# A nanobody against an alphaproteobacterial YciI family protein

The target is a YciI family protein from Alphaproteobacteria.

Target sequence: MFIILLKFADKAKAPSLMAGHNTWLQRGFEEGLLLLAGTVKPAAGGALIAHGATREAIEAFVAHDPFVAEGVVTAEILDITPARTDTRLAFLKD

Starting nanobody, numbered sequentially along the chain: QVQLQESGGGLVQAGGSLRLSCAASGSISSFTFVGWYRQAPGKQREFVAISIGGTTSYAGSVKGRFTISRDNAKNTVYLQMNSLEPEDTAVYYCNVFRRGRSYWGQGTQVTVSA

Predicted starting complex, target first:
Amino acid sequence: MFIILLKFADKAKAPSLMAGHNTWLQRGFEEGLLLLAGTVKPAAGGALIAHGATREAIEAFVAHDPFVAEGVVTAEILDITPARTDTRLAFLKD
Amino acid sequence: QVQLQESGGGLVQAGGSLRLSCAASGSISSFTFVGWYRQAPGKQREFVAISIGGTTSYAGSVKGRFTISRDNAKNTVYLQMNSLEPEDTAVYYCNVFRRGRSYWGQGTQVTVSA
Repeated sequence: MFIILLKFADKAKAPSLMAGHNTWLQRGFEEGLLLLAGTVKPAAGGALIAHGATREAIEAFVAHDPFVAEGVVTAEILDITPARTDTRLAFLKD
Repeated sequence: QVQLQESGGGLVQAGGSLRLSCAASGSISSFTFVGWYRQAPGKQREFVAISIGGTTSYAGSVKGRFTISRDNAKNTVYLQMNSLEPEDTAVYYCNVFRRGRSYWGQGTQVTVSA
């Protein structure tokens, strides 16, 4: 599984790129890649959870985020091998 | 359930070209993520190329020499390999991601002689 941290670098560009960023998120959920998207408090950026694809597929997907491509955010990708899960999340060990 | 079948591998001299094919058991247009990976004997599998929608990415070692493409009408993914080097010798695997799952082919051997 992957945790993706999108940290603000140039917030001034965000308003003009927001629609593209939201379309990119929607595509990630529709394809079954993304499991969660949320805001990191206090106003540090966003976080995503992804599962089921290769690391390189995640890296390529993240690179297509208009926020990443245009430098609104930088991305940090954490590749996690789940050791223990709640029963509701047992599929993450697949 | 997606099944993938690679073909087009073989023996080629350095500087030569090959085109790999990957036939999918479903409509290829429904696969947003299609890619190629390779594994040489005694090494870990490594990334070669990926196509996400209309955008492609390549490993640095193959950039400018290899091209990933797809033909949705034939349900097929391709890897055009030019200027082959002995270091490109490996088993090449097709990979697709669909609806939360990755699928892999059984691989095709590419051998590049000096």

Every structure and binding outcome here is a computed prediction, not a measurement.

## F97M

Here's the takeaway for F97M: predicted binding deteriorates sharply. In the starting design, the CDR3 residue F97 rests its ring against target G32, L33, G52 and A53. With methionine, the variant has no reliably predicted pose, so its contacts cannot be read. A flexible chain may be a poor substitute for a flat ring on a patch where glycines leave the backbone accessible. The starting design remains the incumbent.

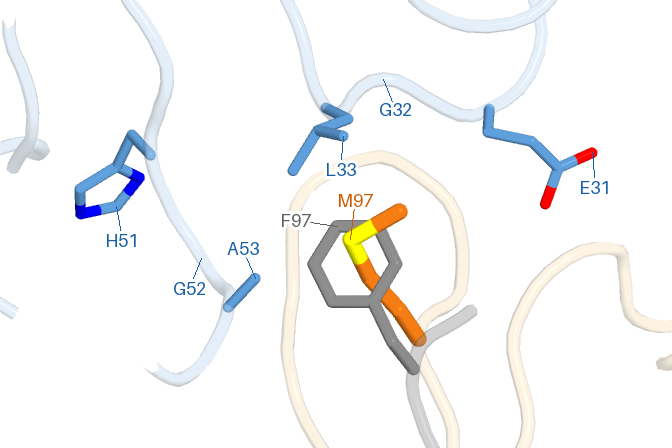
F97M, with the old side chain in gray, the new one in orange, and target E31, G32, L33, H51, G52 and A53 in blue. Only one of the repeated predictions is pictured each time, with dashes for its possible hydrogen bonds; the description keeps to bonds found in a majority of the models.

## F97W

Grafting F97W onto the incumbent is predicted to loosen its grip on the target greatly. Tryptophan keeps an aromatic face at the position that meets target G32, L33, G52 and A53, yet no trustworthy binding arrangement emerges. Aromatic character alone appears insufficient, perhaps because the larger indole does not fit where the phenyl ring does. F97 stays.

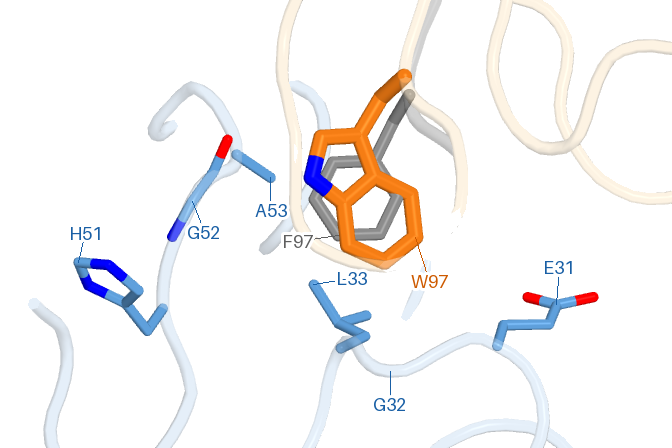
F97W beside target E31, G32, L33, H51, G52 and A53.

## F33L

The thing to know about F33L is that it strengthens the modelled interaction with the target. The binder's F33, in CDR1, touches target L33, A57 and F61. Leucine keeps A57 and F61 but gives up target L33, while binder I50 gains a contact with target A60. A smaller hydrophobic side chain may let the neighboring CDR2 settle more comfortably against the target's helix. This variant becomes the incumbent.

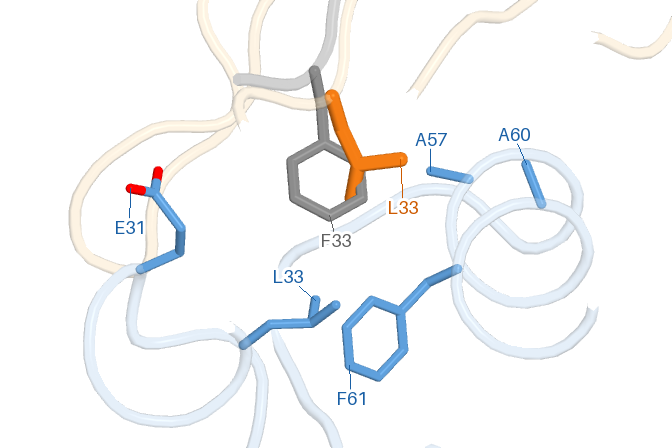
F33L with target E31, L33, A57, A60 and F61.

## G100L

The G100L variant is expected to bind the target far less tightly than the incumbent does. G100, in CDR3, forms a hydrogen bond from its own backbone to that of target E31. The leucine variant cannot be placed on the target with confidence. Glycine allows backbone angles that other residues resist, so leucine may distort the loop or simply crowd the target. G100 is retained.

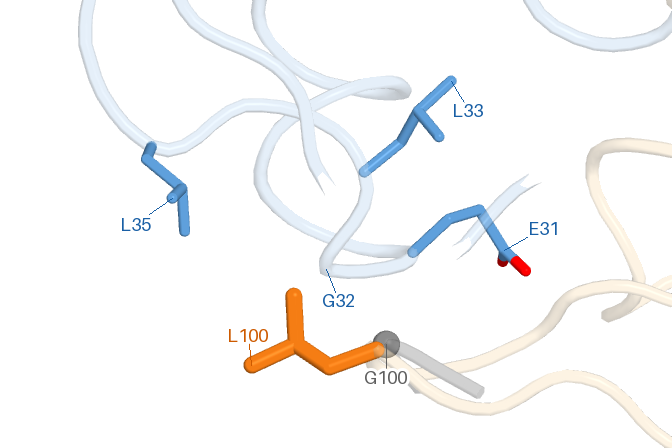
G100L laid onto the earlier design's pose, near target E31, G32, L33 and L35.

## S102Q

Here's the takeaway for S102Q: computed binding holds about steady. The CDR3 residue S102 hydrogen-bonds to the backbone of target G52. Glutamine preserves that bond and also lies against target G52 and A53, while binder I52 gains a backbone hydrogen bond to target H64. The added contacts bring no clear benefit, possibly because ordering a longer side chain has its own cost. The incumbent keeps serine.

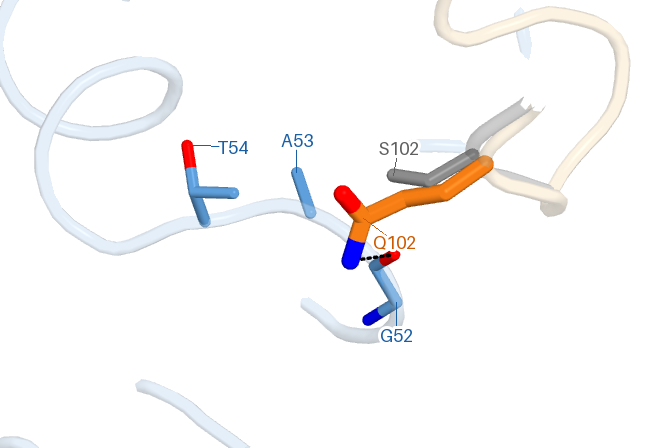
S102Q alongside target G52, A53 and T54.

## F97V

Grafting F97V onto the incumbent loosens its predicted grip. Where phenylalanine spans target G32, L33, G52 and A53, valine reaches only A53. Elsewhere, binder L33 picks up target L33 and binder I50 meets target E56, but these gains do not compensate. Valine is hydrophobic yet seems too short to bridge the two target loops, and the swap is dropped.

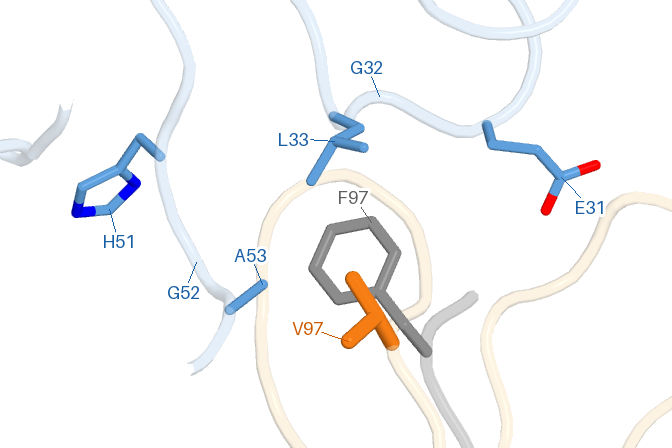
F97V facing target E31, G32, L33, H51, G52 and A53.

## V34M

The thing to know about V34M is that it is predicted to strengthen the interaction. Neither valine nor methionine at this CDR1 position makes a consistent contact with the target. The differences lie elsewhere: the binder's framework residue Y37 gains a hydrogen bond to target E56, and binder I50 loses touch with target A60. The effect is presumably indirect, perhaps through altered packing inside the nanobody, though the contacts do not establish a cause. V34M joins F33L in the incumbent.

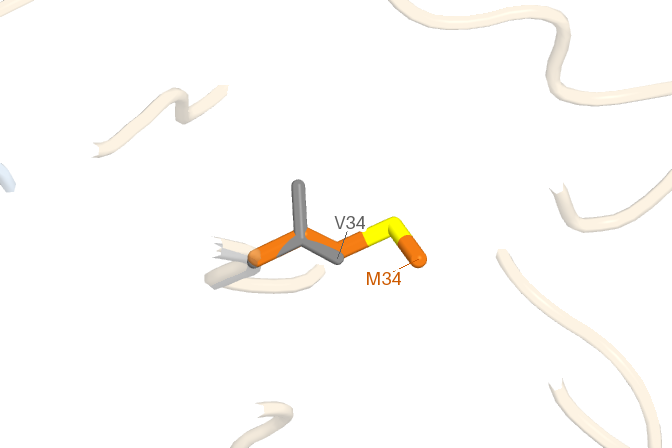
V34M, with no target residue close enough to be drawn.

## L33Y

The modelled complex between the target and the L33Y variant is much weaker than the incumbent's. In the incumbent, binder L33 leans only on target A57. Tyrosine keeps that contact, adds target A53 and hydrogen-bonds to the backbone of target T54. Binder T32 also meets target E31, and binder S102 gains a backbone-to-backbone bond with target G52.

Against these gains, binder F31 loses target R27 and H64, and binder I52 also loses H64. The bulky phenol may secure its new contacts by shifting the binder away from the target's helices. Leucine stays.

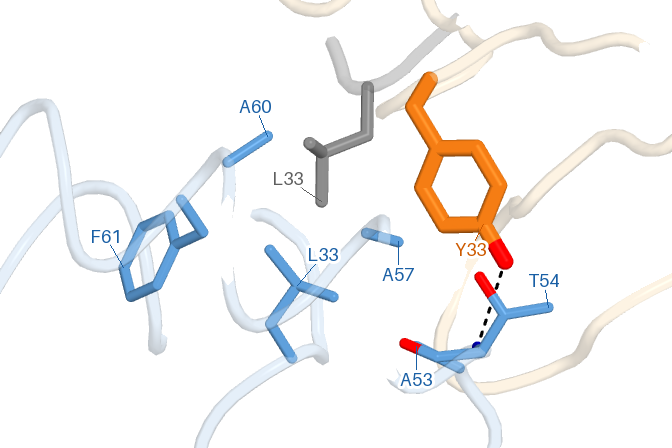
L33Y among target L33, A53, T54, A57, A60 and F61.

## L33F

Here's the takeaway for L33F: predicted binding deteriorates steeply. This swap restores the starting residue, now beside M34. The ring touches target E31, L33 and F61 in place of leucine's contact with A57. Binder F31 and I52 both lose target H64, and binder Y37 loses its hydrogen bond to target E56. As with tyrosine, an aromatic ring here seems to disturb the surrounding interface, so the incumbent keeps leucine.

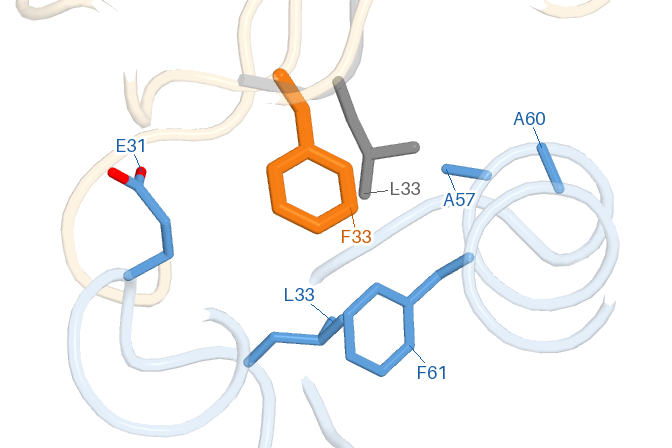
L33F next to target E31, L33, A57, A60 and F61.

## F31L

Grafting F31L onto the incumbent is expected to loosen its hold on the target. The binder's F31, in CDR1, lies against target R27 and H64, whereas leucine retains only R27. Arginine and histidine both carry flat groups that pair well with an aromatic face, and leucine probably lacks the reach and shape to engage both. F31 is kept.

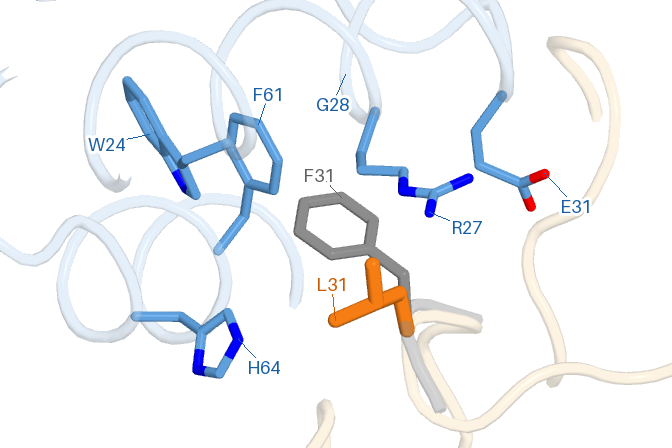
F31L with target W24, R27, G28, E31, F61 and H64.

## G53I

The thing to know about G53I is that it greatly weakens the computed interaction. The binder's G53, in CDR2, only grazes target H64. Isoleucine gains a backbone hydrogen bond to that histidine, but binder F31 loses H64, binder T55 loses target A63, and the bond from binder Y37 to target E56 disappears. A branched side chain may reshape this turn enough to unsettle contacts well beyond it. The incumbent is unchanged.

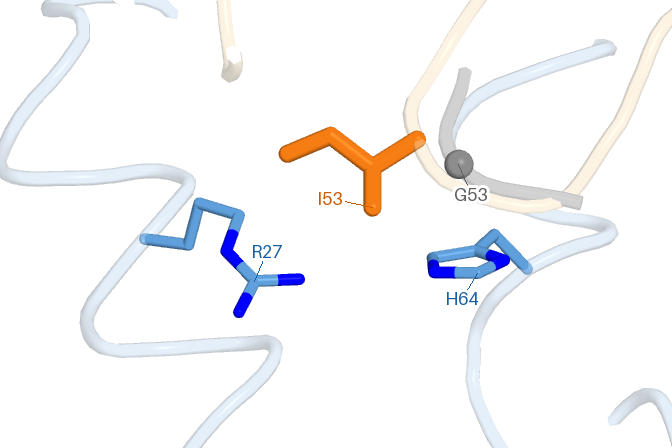
G53I near target R27 and H64.

## N95Y

The N95Y variant is predicted to form a tighter complex with the target than the incumbent does. N95, at the base of CDR3, makes only glancing contact with target T54. Tyrosine extends to lie against target T54 and A57 and hydrogen-bonds to the T54 backbone. Binder S102 also gains a backbone-to-backbone bond with target G52.

The ring plausibly fills space that asparagine leaves open, while offering a polar tip to the target's main chain. Tyrosine at binder position 33 reaches the same backbone, but here no other contacts are sacrificed. N95Y is carried forward with F33L/V34M.

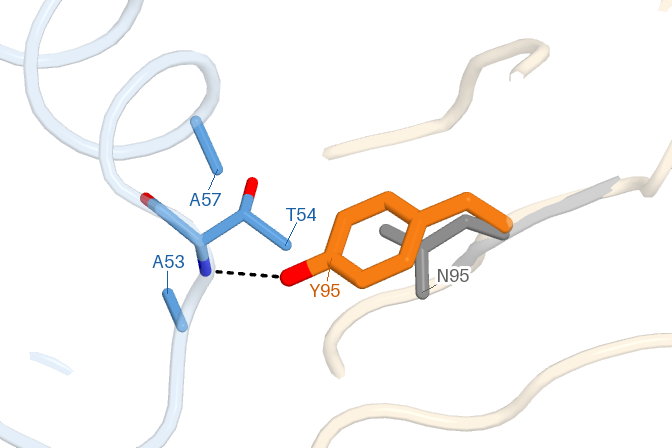
N95Y beside target A53, T54 and A57.

## R98N

Here's the takeaway for R98N: modelled binding is essentially unchanged. Both arginine and asparagine at this CDR3 position merely brush target E31. The backbone-to-backbone bond between binder S102 and target G52 is lost without evident cost. Despite the nearby glutamate, the arginine's positive charge appears to contribute little. The incumbent keeps R98.

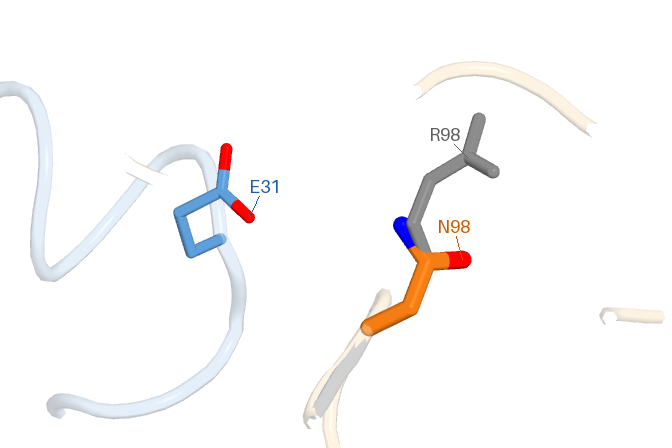
R98N and target E31.

## L33K

Grafting L33K onto the incumbent severely loosens its predicted grip. The binder adopts a different pose, in which lysine leaves leucine's partner, target A57, hydrogen-bonds to the backbones of target E31 and G52, and rests against target G32 and G52. A charged amine is costly to bury beside a nonpolar surface, which may explain the move toward backbone oxygens. The swap is not kept.

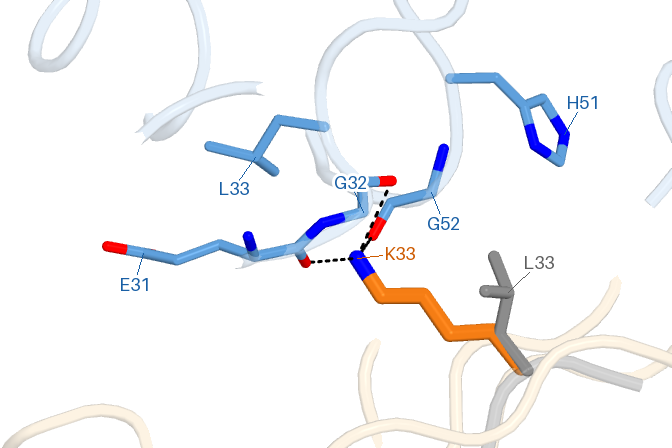
L33K, with the old binder laid onto the new pose, near target E31, G32, L33, H51 and G52.

## F97L

The thing to know about F97L is that it is expected to weaken the interaction. Leucine holds on to target L33 and A53 but loses the glycines G32 and G52. Binder I50 gains target E56 and A60, without making up the difference. The pattern suggests that leucine can meet the patch's nonpolar side chains but cannot cover its backbone as a flat ring does. F97 remains.

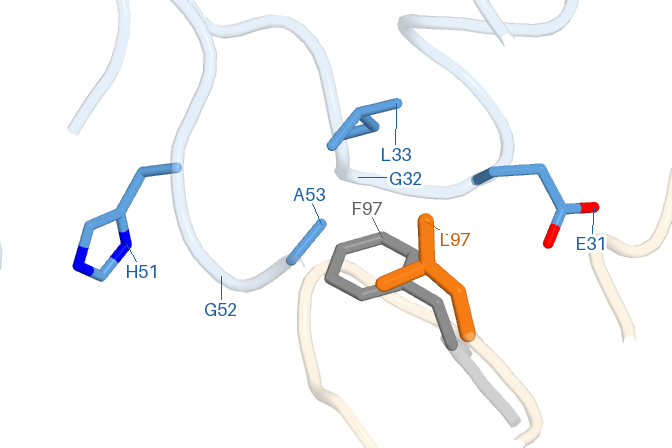
F97L against target E31, G32, L33, H51, G52 and A53.

## Y95G

The computed complex between the target and the Y95G variant is far looser than the incumbent's. Glycine has no lasting contact with the target, so tyrosine's packing with target T54 and A57 vanishes along with its hydrogen bond. Binder S102 also loses its backbone-to-backbone bond with target G52. This supports a direct role for the tyrosine side chain, although added backbone flexibility may contribute to the loss. Y95 stays.

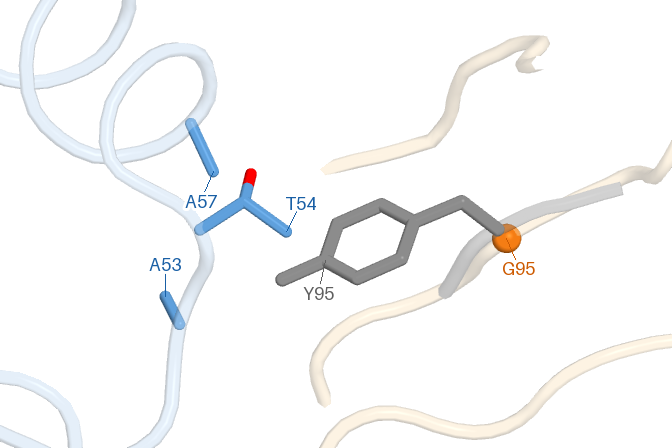
Y95G with target A53, T54 and A57.

## F97I

Here's the takeaway for F97I: predicted binding deteriorates. Like valine, isoleucine touches only target A53, giving up target G32, L33 and G52. Binder I50 gains target E56 and A60, as it does with F97L. A side chain that branches close to the backbone seems unable to spread across both target loops, and the incumbent stands.

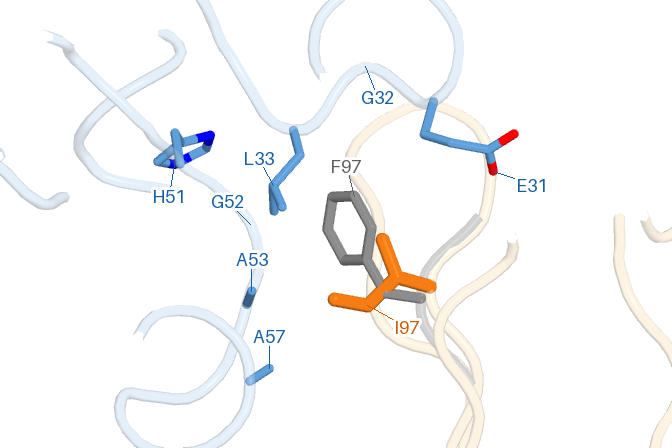
F97I amid target E31, G32, L33, H51, G52, A53 and A57.

## F33L/V34M/N95Y

The best design overall carries F33L/V34M/N95Y. It is predicted to bind far better than the starting nanobody, and its interface is modelled with confidence.

Final sequence: QVQLQESGGGLVQAGGSLRLSCAASGSISSFTLMGWYRQAPGKQREFVAISIGGTTSYAGSVKGRFTISRDNAKNTVYLQMNSLEPEDTAVYYCYVFRRGRSYWGQGTQVTVSA

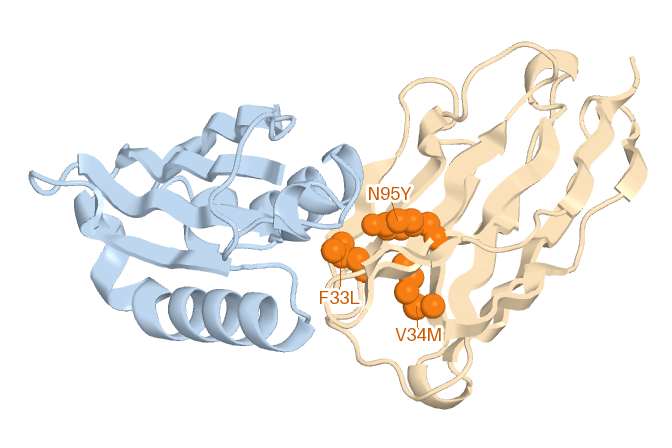
The whole final complex, with the target in pale blue, the binder in pale orange and the F33L/V34M/N95Y side chains as orange spheres.

The predictions favor a binder that covers the target's loops with CDR3 aromatics. Binder position 97 wants phenylalanine across target G32, L33, G52 and A53: valine, leucine and isoleucine cover less, while methionine and tryptophan leave the pose uncertain. Position 95 favors tyrosine, which combines packing against target T54 and A57 with a hydrogen bond to the main chain. Around them, binder R99, G100 and S102 pair their backbones with those of target E31 and G52.

Along the target's helices, the predictions favor phenylalanine at binder position 31, against target R27 and H64, and a modest aliphatic side chain, leucine, at position 33, against target A57. Methionine at binder position 34 seems to help indirectly. The binder's I50, I52 and T55 also line the helical surface, and its framework residues Y37, F47 and W104 cover target T54 and E56, though no swap tests them.

The changes to avoid are an aromatic ring or lysine at binder position 33, bulky replacements for binder G53 and G100, and removal of the rings at 31, 95 and 97. Positions 98 and 102 each tolerate the polar swap tried. A new hydrogen bond is not enough on its own: the predictions favor it where the rest of the interface stays in place.